The target is an archaeal ArsR family transcriptional regulator: MPGEIRLKDVLSMGRLERIVMEYFIKNISVGEIIALIELREEVKRRASRGEKDLVPELDDVVIEREVSRVISRLITAGYLEYKGGVYNLSKPLIEELKKKLGRLDPGIPKNMESLA

The starting binder is a nanobody, numbered sequentially along its chain: QVQLVESGGGLVQAGGSLRLSCAVSGRTSSISDMGWFRQAPGKEREFVATIDWSDGYTLYADSVKGRFTISRDTAKNMVFLQMNSLKIEDTALYYCAVSRRPILGPSDVEKRMDYWGQGTQVTVSS

Computed backbone of the complex, before any changes:
Amino acid sequence: MPGEIRLKDVLSMGRLERIVMEYFIKNISVGEIIALIELREEVKRRASRGEKDLVPELDDVVIEREVSRVISRLITAGYLEYKGGVYNLSKPLIEELKKKLGRLDPGIPKNMESLA
Amino acid sequence: QVQLVESGGGLVQAGGSLRLSCAVSGRTSSISDMGWFRQAPGKEREFVATIDWSDGYTLYADSVKGRFTISRDTAKNMVFLQMNSLKIEDTALYYCAVSRRPILGPSDVEKRMDYWGQGTQVTVSS
């Protein structure tokens, strides 16, 4: 049943799903190619700091494939949207951000725990 | 609605193998993910495995990883659980379940399931 999606839902997602959602909560709207490259590099940074089992292998192709799968599932679930080569944070979440912060600040880190 | 019927349970010796089947009927176009769960006497029901209906992506509980394999046949509307190297602690009532929405990681997998079967008993003896 489509319940109303909320920013707080991110806190109960899997680890890779949360990384992807936090990326789009920060950046709002990002071209497909740039998003995959930046998310791939973020996964690598997290793994180098000791986060385990984010992806089956720390290979660029494998990482990009797993990130793409997560993005597709998040789009199907209504958290992200895709149009014209661009991934977007979904409209309900954008509206929730605006309500909680007064304005969007793309590219500025946001604290998920305080936003929930 | 979706209806689920599990089969293939039974008595098996430790170290043995068993294959569970789940036949799915009804509005199968609404299926996003399917899973297997189990409940031992006196314990909470626990996640065993899930599979994405469209692309076959799988998730497993740590306790069964490497021993159990979930698979599906979308043409026959069936999901399977191949259980190898069975242990006494695998004894449980095994349930098949369906989610209409994508599973977004291992947290709260059970809470995302919309339809449940009645279960099939697996008993592992020494």
């Amino acid at each position: 049943m489509p319940g109303e999606i909320r920013l707080k839902d991110v806190l109960s997602m899997g680890r890779l799903e949360r990384i992807v959602m936090e990326y789009f909560i920060k950046n709002i709207s990002v071209g497909e190619i740039i998003a995959l490259i930046e998310l791939r590099e973020e996964v690598k940074r997290r793994a180098s700091r000791g986060e385990k089992d984010l992806v089956p292998e720390l290979d660029d192709v494998v990482i990009e494939r797993e990130v793409s799968r997560v993005i597709s599932r998040l789009i199907t679930a209504g958290y992200l949207e895709y149009k014209g080569g661009v991934y977007n944070l979904s409209k309900p979440l954008i509206e929730e951000l605006k309500k909680k912060l007064g304005r969007l600040d793309p590219g500025i880190p946001k604290n998920m725990e305080s936003l929930a | 609605q979706v209806q689920l019927v599990e089969s293939g349970g039974g008595l098996v010796q430790a170290g043995g193998s068993l294959r569970l089947s789940c036949a799915v009927s009804g509005r199968t176009s609404s299926i996003s993910d399917m899973g297997w769960f189990r409940q031992a006497p006196g314990k909470e029901r626990e996640f065993v495995a899930t599979i994405d209906w469209s692309d076959g992506y799988t998730l497993y509980a740590d306790s069964v990883k490497g021993r159990f394999t979930i698979s599906r046949d979308t043409a026959k509307n069936m999901v399977f659980l191949q259980m190898n190297s069975l242990k006494i602690e695998d004894t449980a009532l095994y349930y098949c379940a369906v989610s209409r929405r994508p599973i977004l990681g291992p947290s709260d997998v059970e809470k995302r399931m919309d339809y449940w079967g009645q279960g099939t008993q697996v008993t592992v003896s020494s």

All structures and binding effects described here are predicted by computation, not measured.

## Variant 1: S29F/P102A/G105T

The binder's S29, in CDR1, has no steady target contact. In CDR3, P102 packs against the target's helical R73, T76 and A77, while G105 grazes target G14. Introducing S29F/P102A/G105T lowers predicted affinity, so the starting design remains the running best. The variant has no reliable pose, leaving the cause open.

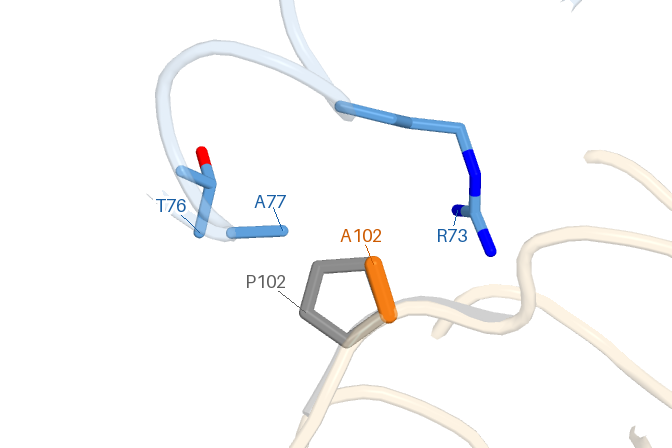
P102A is overlaid on the starting pose beside target R73, T76 and A77, with the old side chain gray, the new one orange and target residues blue. Only one of the repeated predictions is pictured each time, with dashes for its possible hydrogen bonds; only those that persist from model to model count as bonds in the text.

## Variant 2: G105T/D108G

Both CDR3 positions sit at the fringe of the interface, G105 brushing target G14 and D108 brushing target S12. The binder with G105T/D108G is predicted to underperform the running best. Its placement is uncertain, though moving a glycine could change which shapes the loop can adopt.

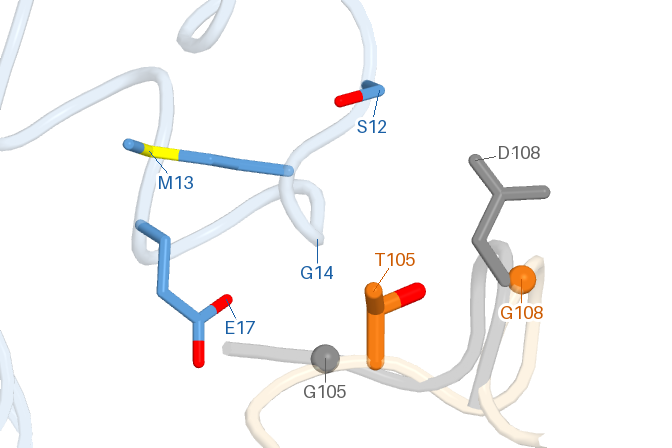
G105T/D108G is overlaid on the starting pose near target S12, M13, G14 and E17.

## Variant 3: D33A/P102A

D33 in CDR1 forms a salt bridge with target R73, which P102 also packs against. The computed outcome of D33A/P102A is a less stable complex. No dependable pose emerges, so we cannot tell which mutation matters.

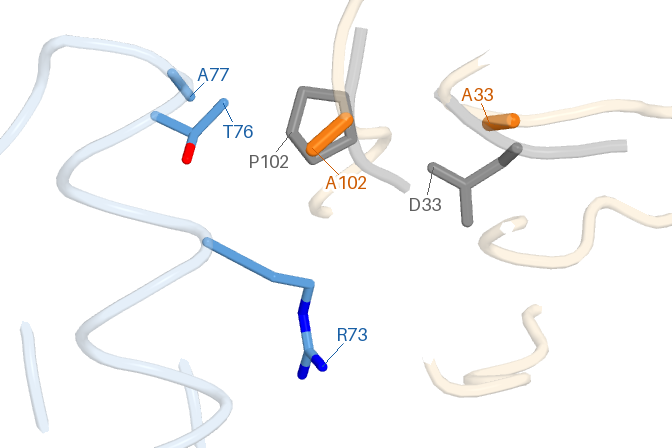
P102A and D33A are shown with target R73, T76 and A77.

## Variant 4: D33S/P102A/G105T

Here the mutations replace D33, the salt-bridge partner of target R73, along with P102 on the target helix and G105 near target G14. The sequence containing D33S/P102A/G105T is predicted to bind far more tightly and becomes the running best.

The pose shifts. S33 has no steady contact, A102 keeps proline's packing partners, and T105 packs on target D9 and hydrogen-bonds to target S12. In CDR2, D55 moves its salt bridge from target R69 to R73, D52 trades its R73 salt bridge for packing, and Y57 leaves R69. P102A and G105T both appeared in losing variants, so the gain probably depends on the combination and its new pose.

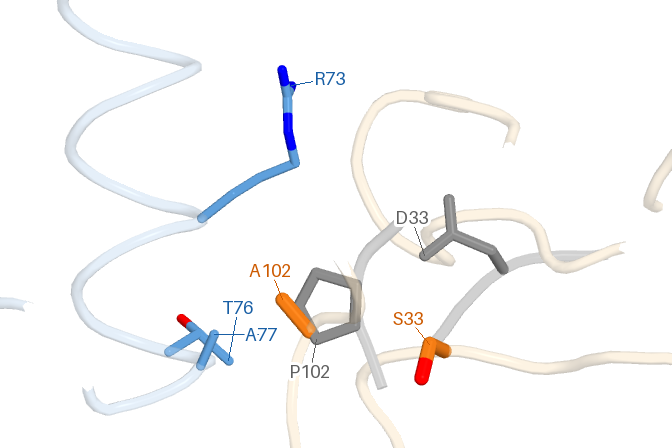
P102A and D33S are shown with target R73, T76 and A77.

## Variant 5: D55H/D108R

D55 now packs and pairs with target R73, while D108 has no steady partner. Introducing D55H/D108R lowers predicted affinity.

H55 packs on target R69 instead, and Y57 loses its packing on target E17. There are gains too: R108 forms a salt bridge with target D9 and a hydrogen bond to the E4 backbone, D52 regains its R73 salt bridge, and the binder's I103 makes a backbone hydrogen bond to R73. These apparently fail to compensate, perhaps because histidine cannot supply the negative charge of D55.

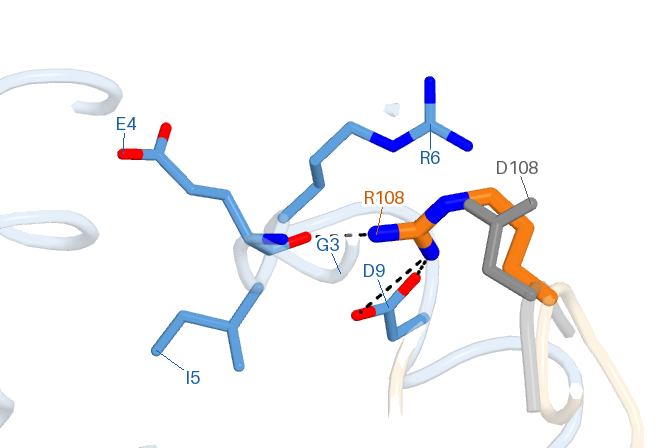
D108R is shown with target G3, E4, I5, R6 and D9.

## Variant 6: R100N/T105S

R100 in CDR3 only skims target T76, whereas T105 packs on target D9 and hydrogen-bonds to S12. The binder with R100N/T105S is predicted to fall far short of the running best. Both new residues keep the old contacts, which therefore do not explain the drop. Arginine's charge or threonine's methyl group may contribute something less visible.

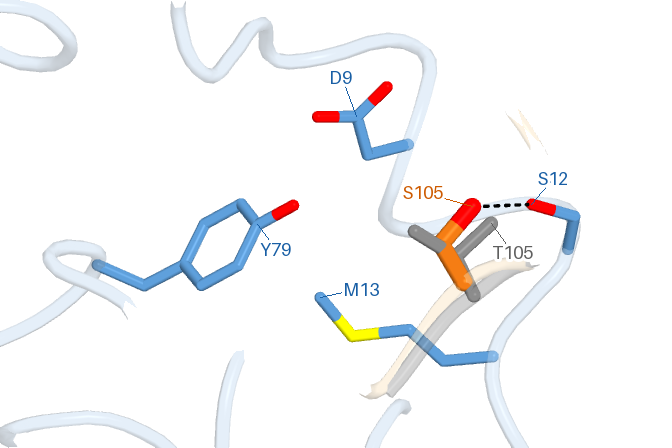
T105S is shown with target D9, S12, M13 and Y79.

## Variant 7: D55N/T105P

D55 holds target R73 by charge, and T105 contacts target D9 and S12. The computed outcome of D55N/T105P is a strongly destabilized complex, with no trustworthy pose. Asparagine keeps aspartate's shape without its charge, and proline lacks a hydroxyl and restricts the backbone, so either could be responsible.

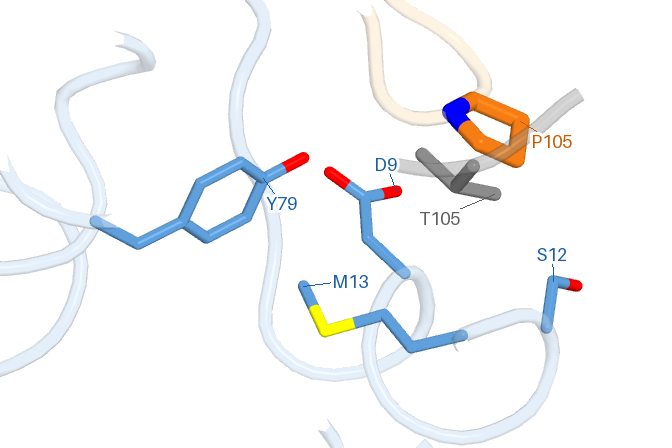
T105P is shown with target D9, S12, M13 and Y79.

## Variant 8: D52G/A102Q/L104T

D52 packs on target R73, and A102 on R73, T76 and A77. L104 lies against target M13, E17, R73 and L74. The sequence containing D52G/A102Q/L104T is predicted to bind much more loosely, and its position is unresolved. Glutamine may crowd the helix, while glycine and threonine offer less surface for packing.

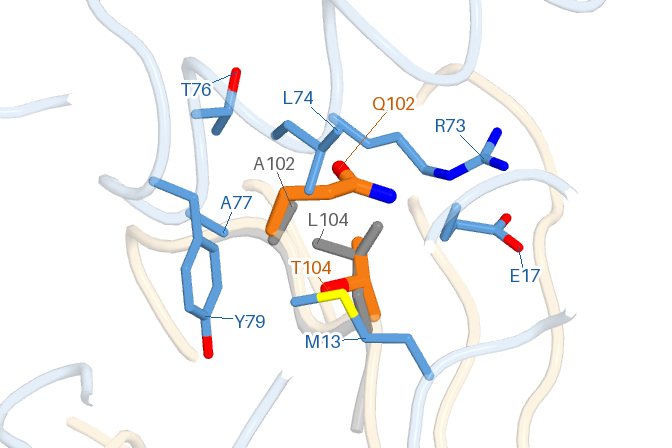
L104T and A102Q are overlaid on the running best's pose near target M13, E17, R73, L74, T76, A77 and Y79.

## Variant 9: A102R/L104F/S107Y

A102 rests on the target's R73 helix, L104 reaches target M13 and L74, and S107 hydrogen-bonds to target S12. Introducing A102R/L104F/S107Y sharply lowers predicted affinity. No convincing pose is found. All three side chains grow, and R102 brings positive charge near target R73, so crowding and repulsion are both plausible.

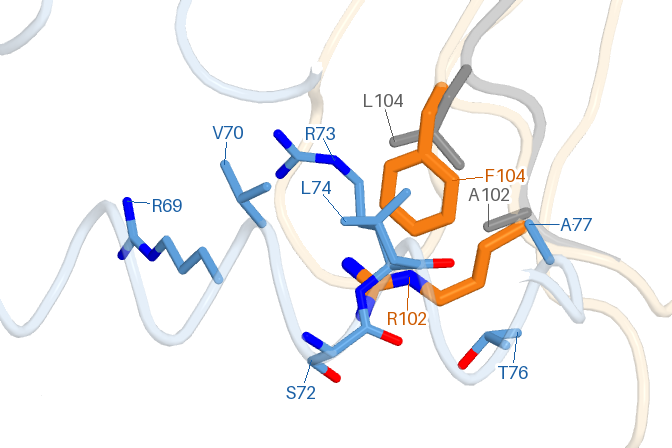
L104F and A102R are overlaid on the running best's pose near target R69, V70, S72, R73, L74, T76 and A77.

## Variant 10: S32P/Y57T/A102L

S32 in CDR1 grazes target T76, Y57 packs on target E17 and R73, and A102 sits against the helix. The binder with S32P/Y57T/A102L is predicted to trail the running best by a wide margin. Without a settled pose, the lost aromatic ring, the bulkier residue at 102 and a stiffened CDR1 all remain suspects.

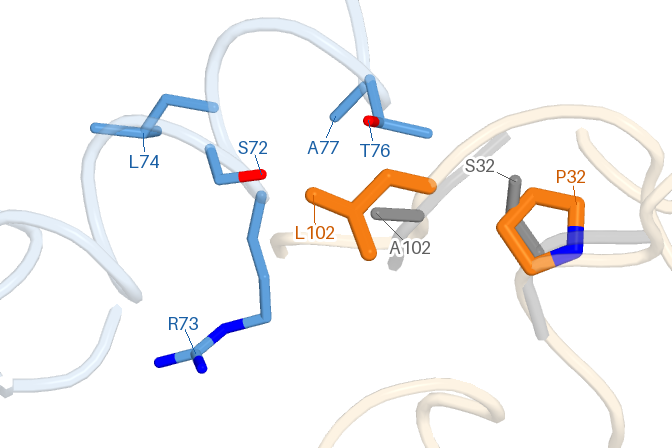
A102L and S32P are overlaid on the running best's pose near target S72, R73, L74, T76 and A77.

## Variant 11: A102L/T105F

A102 touches target R73, T76 and A77, and T105 touches target D9 and S12. The computed outcome of A102L/T105F is a much less stable complex that cannot be placed reliably. Extra hydrophobic bulk may not fit here, and phenylalanine cannot replace threonine's hydroxyl.

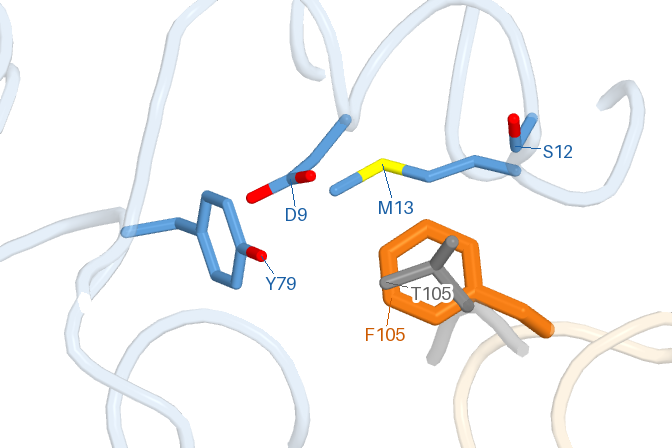
T105F is shown with target D9, S12, M13 and Y79.

## Variant 12: S107D/R112L

S107 hydrogen-bonds to target S12. R112, also in CDR3, forms a salt bridge with target D9, packs on G3, and hydrogen-bonds to Y79 and the backbone of G3 and E4. The sequence containing S107D/R112L is predicted to bind far more loosely.

D107 keeps its hydrogen bond, but L112 retains only the G3 packing. L104 shifts from target E17 toward A77 and Y79, T105 loses its bond to S12, and the binder's K111 leaves target P2. Losing arginine's polar network is the likeliest cause, though D107 also adds negative charge near acidic target D9.

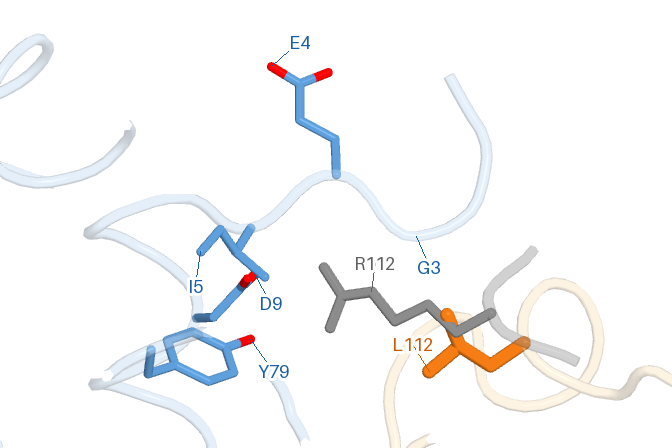
R112L is shown with target G3, E4, I5, D9 and Y79.

## Variant 13: Y57F/L104R

Y57 and L104 both pack on target E17 and R73, and L104 also meets M13 and L74. Introducing Y57F/L104R greatly lowers predicted affinity and leaves the pose in doubt. Y57F removes only a hydroxyl, so a charge entering the partly hydrophobic site at 104 is the stronger suspect.

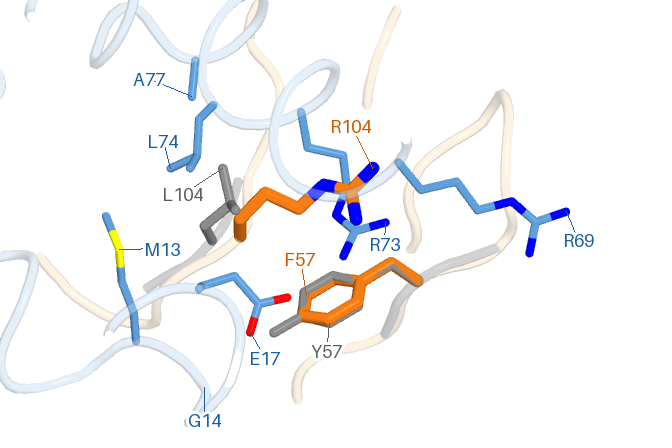
L104R and Y57F are overlaid on the running best's pose near target M13, G14, E17, R69, R73, L74 and A77.

## Variant 14: D55N/D108E

D55 pairs with target R73, while D108 has no steady contact. The binder with D55N/D108E is predicted to underperform the running best by a large margin, with no clear pose. Because D108E preserves charge at a position outside the steady contacts, suspicion falls mainly on neutralizing D55.

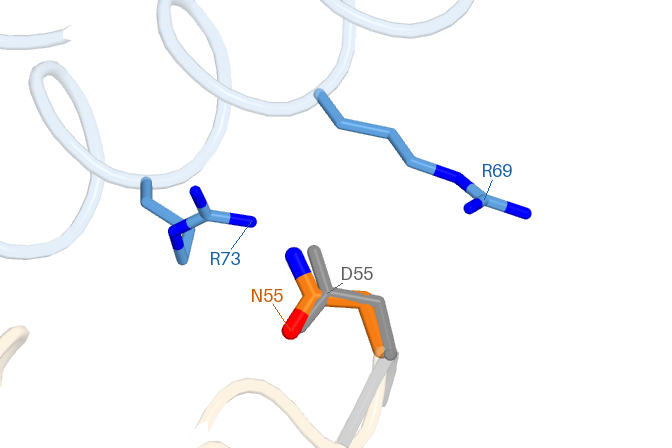
D55N is overlaid on the running best's pose beside target R69 and R73.

## Variant 15: W53R/K111L

W53 in CDR2 makes no steady target contact, and K111 in CDR3 packs on target P2. The computed outcome of W53R/K111L is a more stable complex, and both mutations enter the running best. R53 still has no steady partner and L111 still packs on P2, so the contacts do not explain the gain. A nonpolar neighbor may simply suit the proline ring.

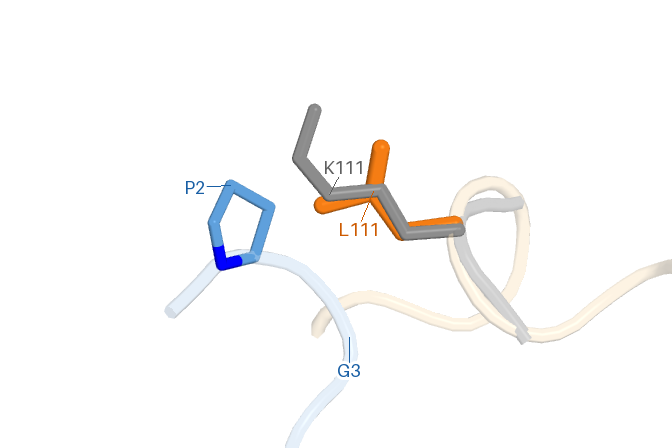
K111L is shown with target P2 and G3.

## Variant 16: D55W/P106L

D55 makes the salt bridge to target R73, and P106 in CDR3 lightly touches target S12. The sequence containing D55W/P106L is predicted to bind much more loosely, without a credible pose. Once again position 55 loses its negative charge, although removing proline could also loosen CDR3.

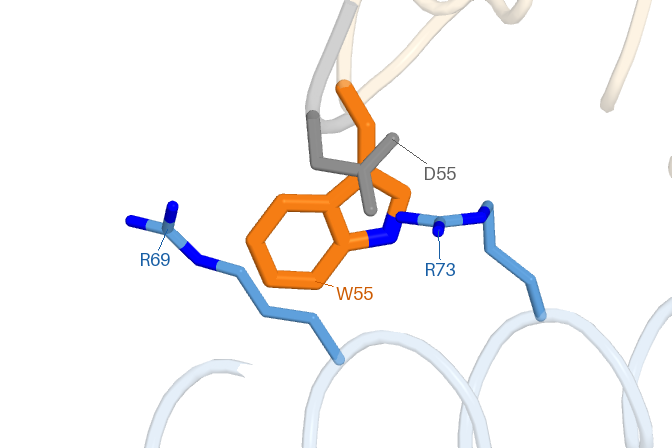
D55W is shown with target R69 and R73.

## Variant 17: T105I/P106Y

T105 packs on target D9 and hydrogen-bonds to S12, which P106 brushes. Introducing T105I/P106Y lowers predicted affinity by a large amount.

I105 packs on target D9, S12 and M13 but makes no hydrogen bond, and Y106 finds no steady partner. S107 also loses its bond to S12, while L104 gives up target M13 and E17 for Y79. The mutations seem to disturb the fit of this whole stretch of CDR3.

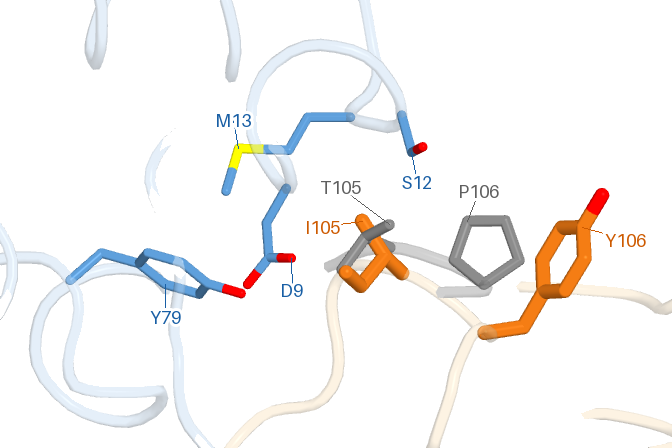
T105I/P106Y is shown with target D9, S12, M13 and Y79.

## Variant 18: L104M/L111A

L104 packs on target M13, E17, R73 and L74, and L111 on target P2. The binder with L104M/L111A is predicted to outbind the running best and takes its place.

M104 keeps leucine's partners and adds target Y79, A111 still packs on P2, and D108 gains a hydrogen bond to the backbone of target G3. Methionine's longer, flexible chain may fill the site better, but its effect cannot be separated from that of L111A.

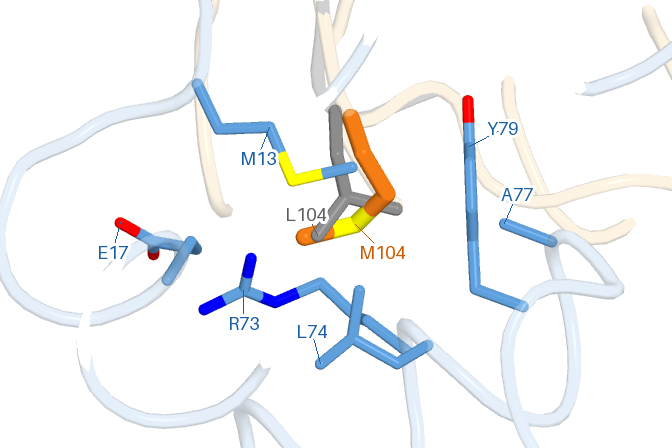
L104M is shown with target M13, E17, R73, L74, A77 and Y79.

## What the target wants

The best design overall carries D33S/W53R/P102A/L104M/G105T/K111A. It has a confidently modelled interface and is predicted to bind far better than the start.

Its sequence is: QVQLVESGGGLVQAGGSLRLSCAVSGRTSSISSMGWFRQAPGKEREFVATIDRSDGYTLYADSVKGRFTISRDTAKNMVFLQMNSLKIEDTALYYCAVSRRAIMTPSDVEARMDYWGQGTQVTVSS

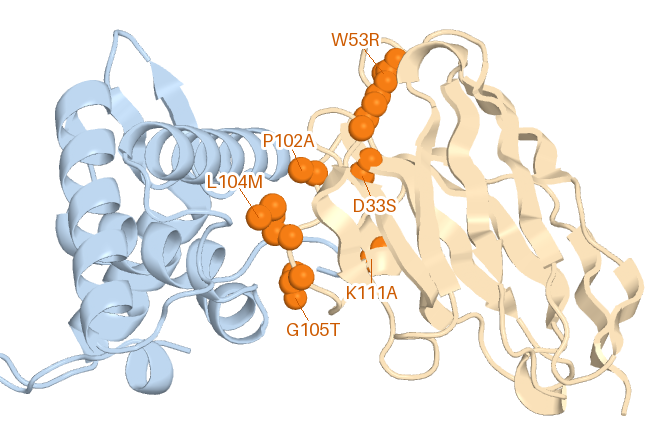
The whole final complex shows the target in pale blue, the binder in pale orange and side chains differing from the start as orange spheres.

Every variant combines mutations, so preferences at single positions are inferences. Around target R73, the predictions favor negatively charged D55, supported by packing from D52 and Y57, and a small residue at 102, where alanine lies against the helix. At 104 they favor a flexible, nonpolar chain such as methionine, reaching target M13, L74 and Y79.

Toward the target's N-terminus, they favor polar contacts: T105 for target D9 and S12, and R112 for D9, Y79 and the G3 and E4 backbone. Position 111 can pack on target P2 with as little as alanine.

The predictions argue against neutralizing D55, enlarging A102, placing threonine, phenylalanine or arginine at 104, or replacing T105, P106 or R112.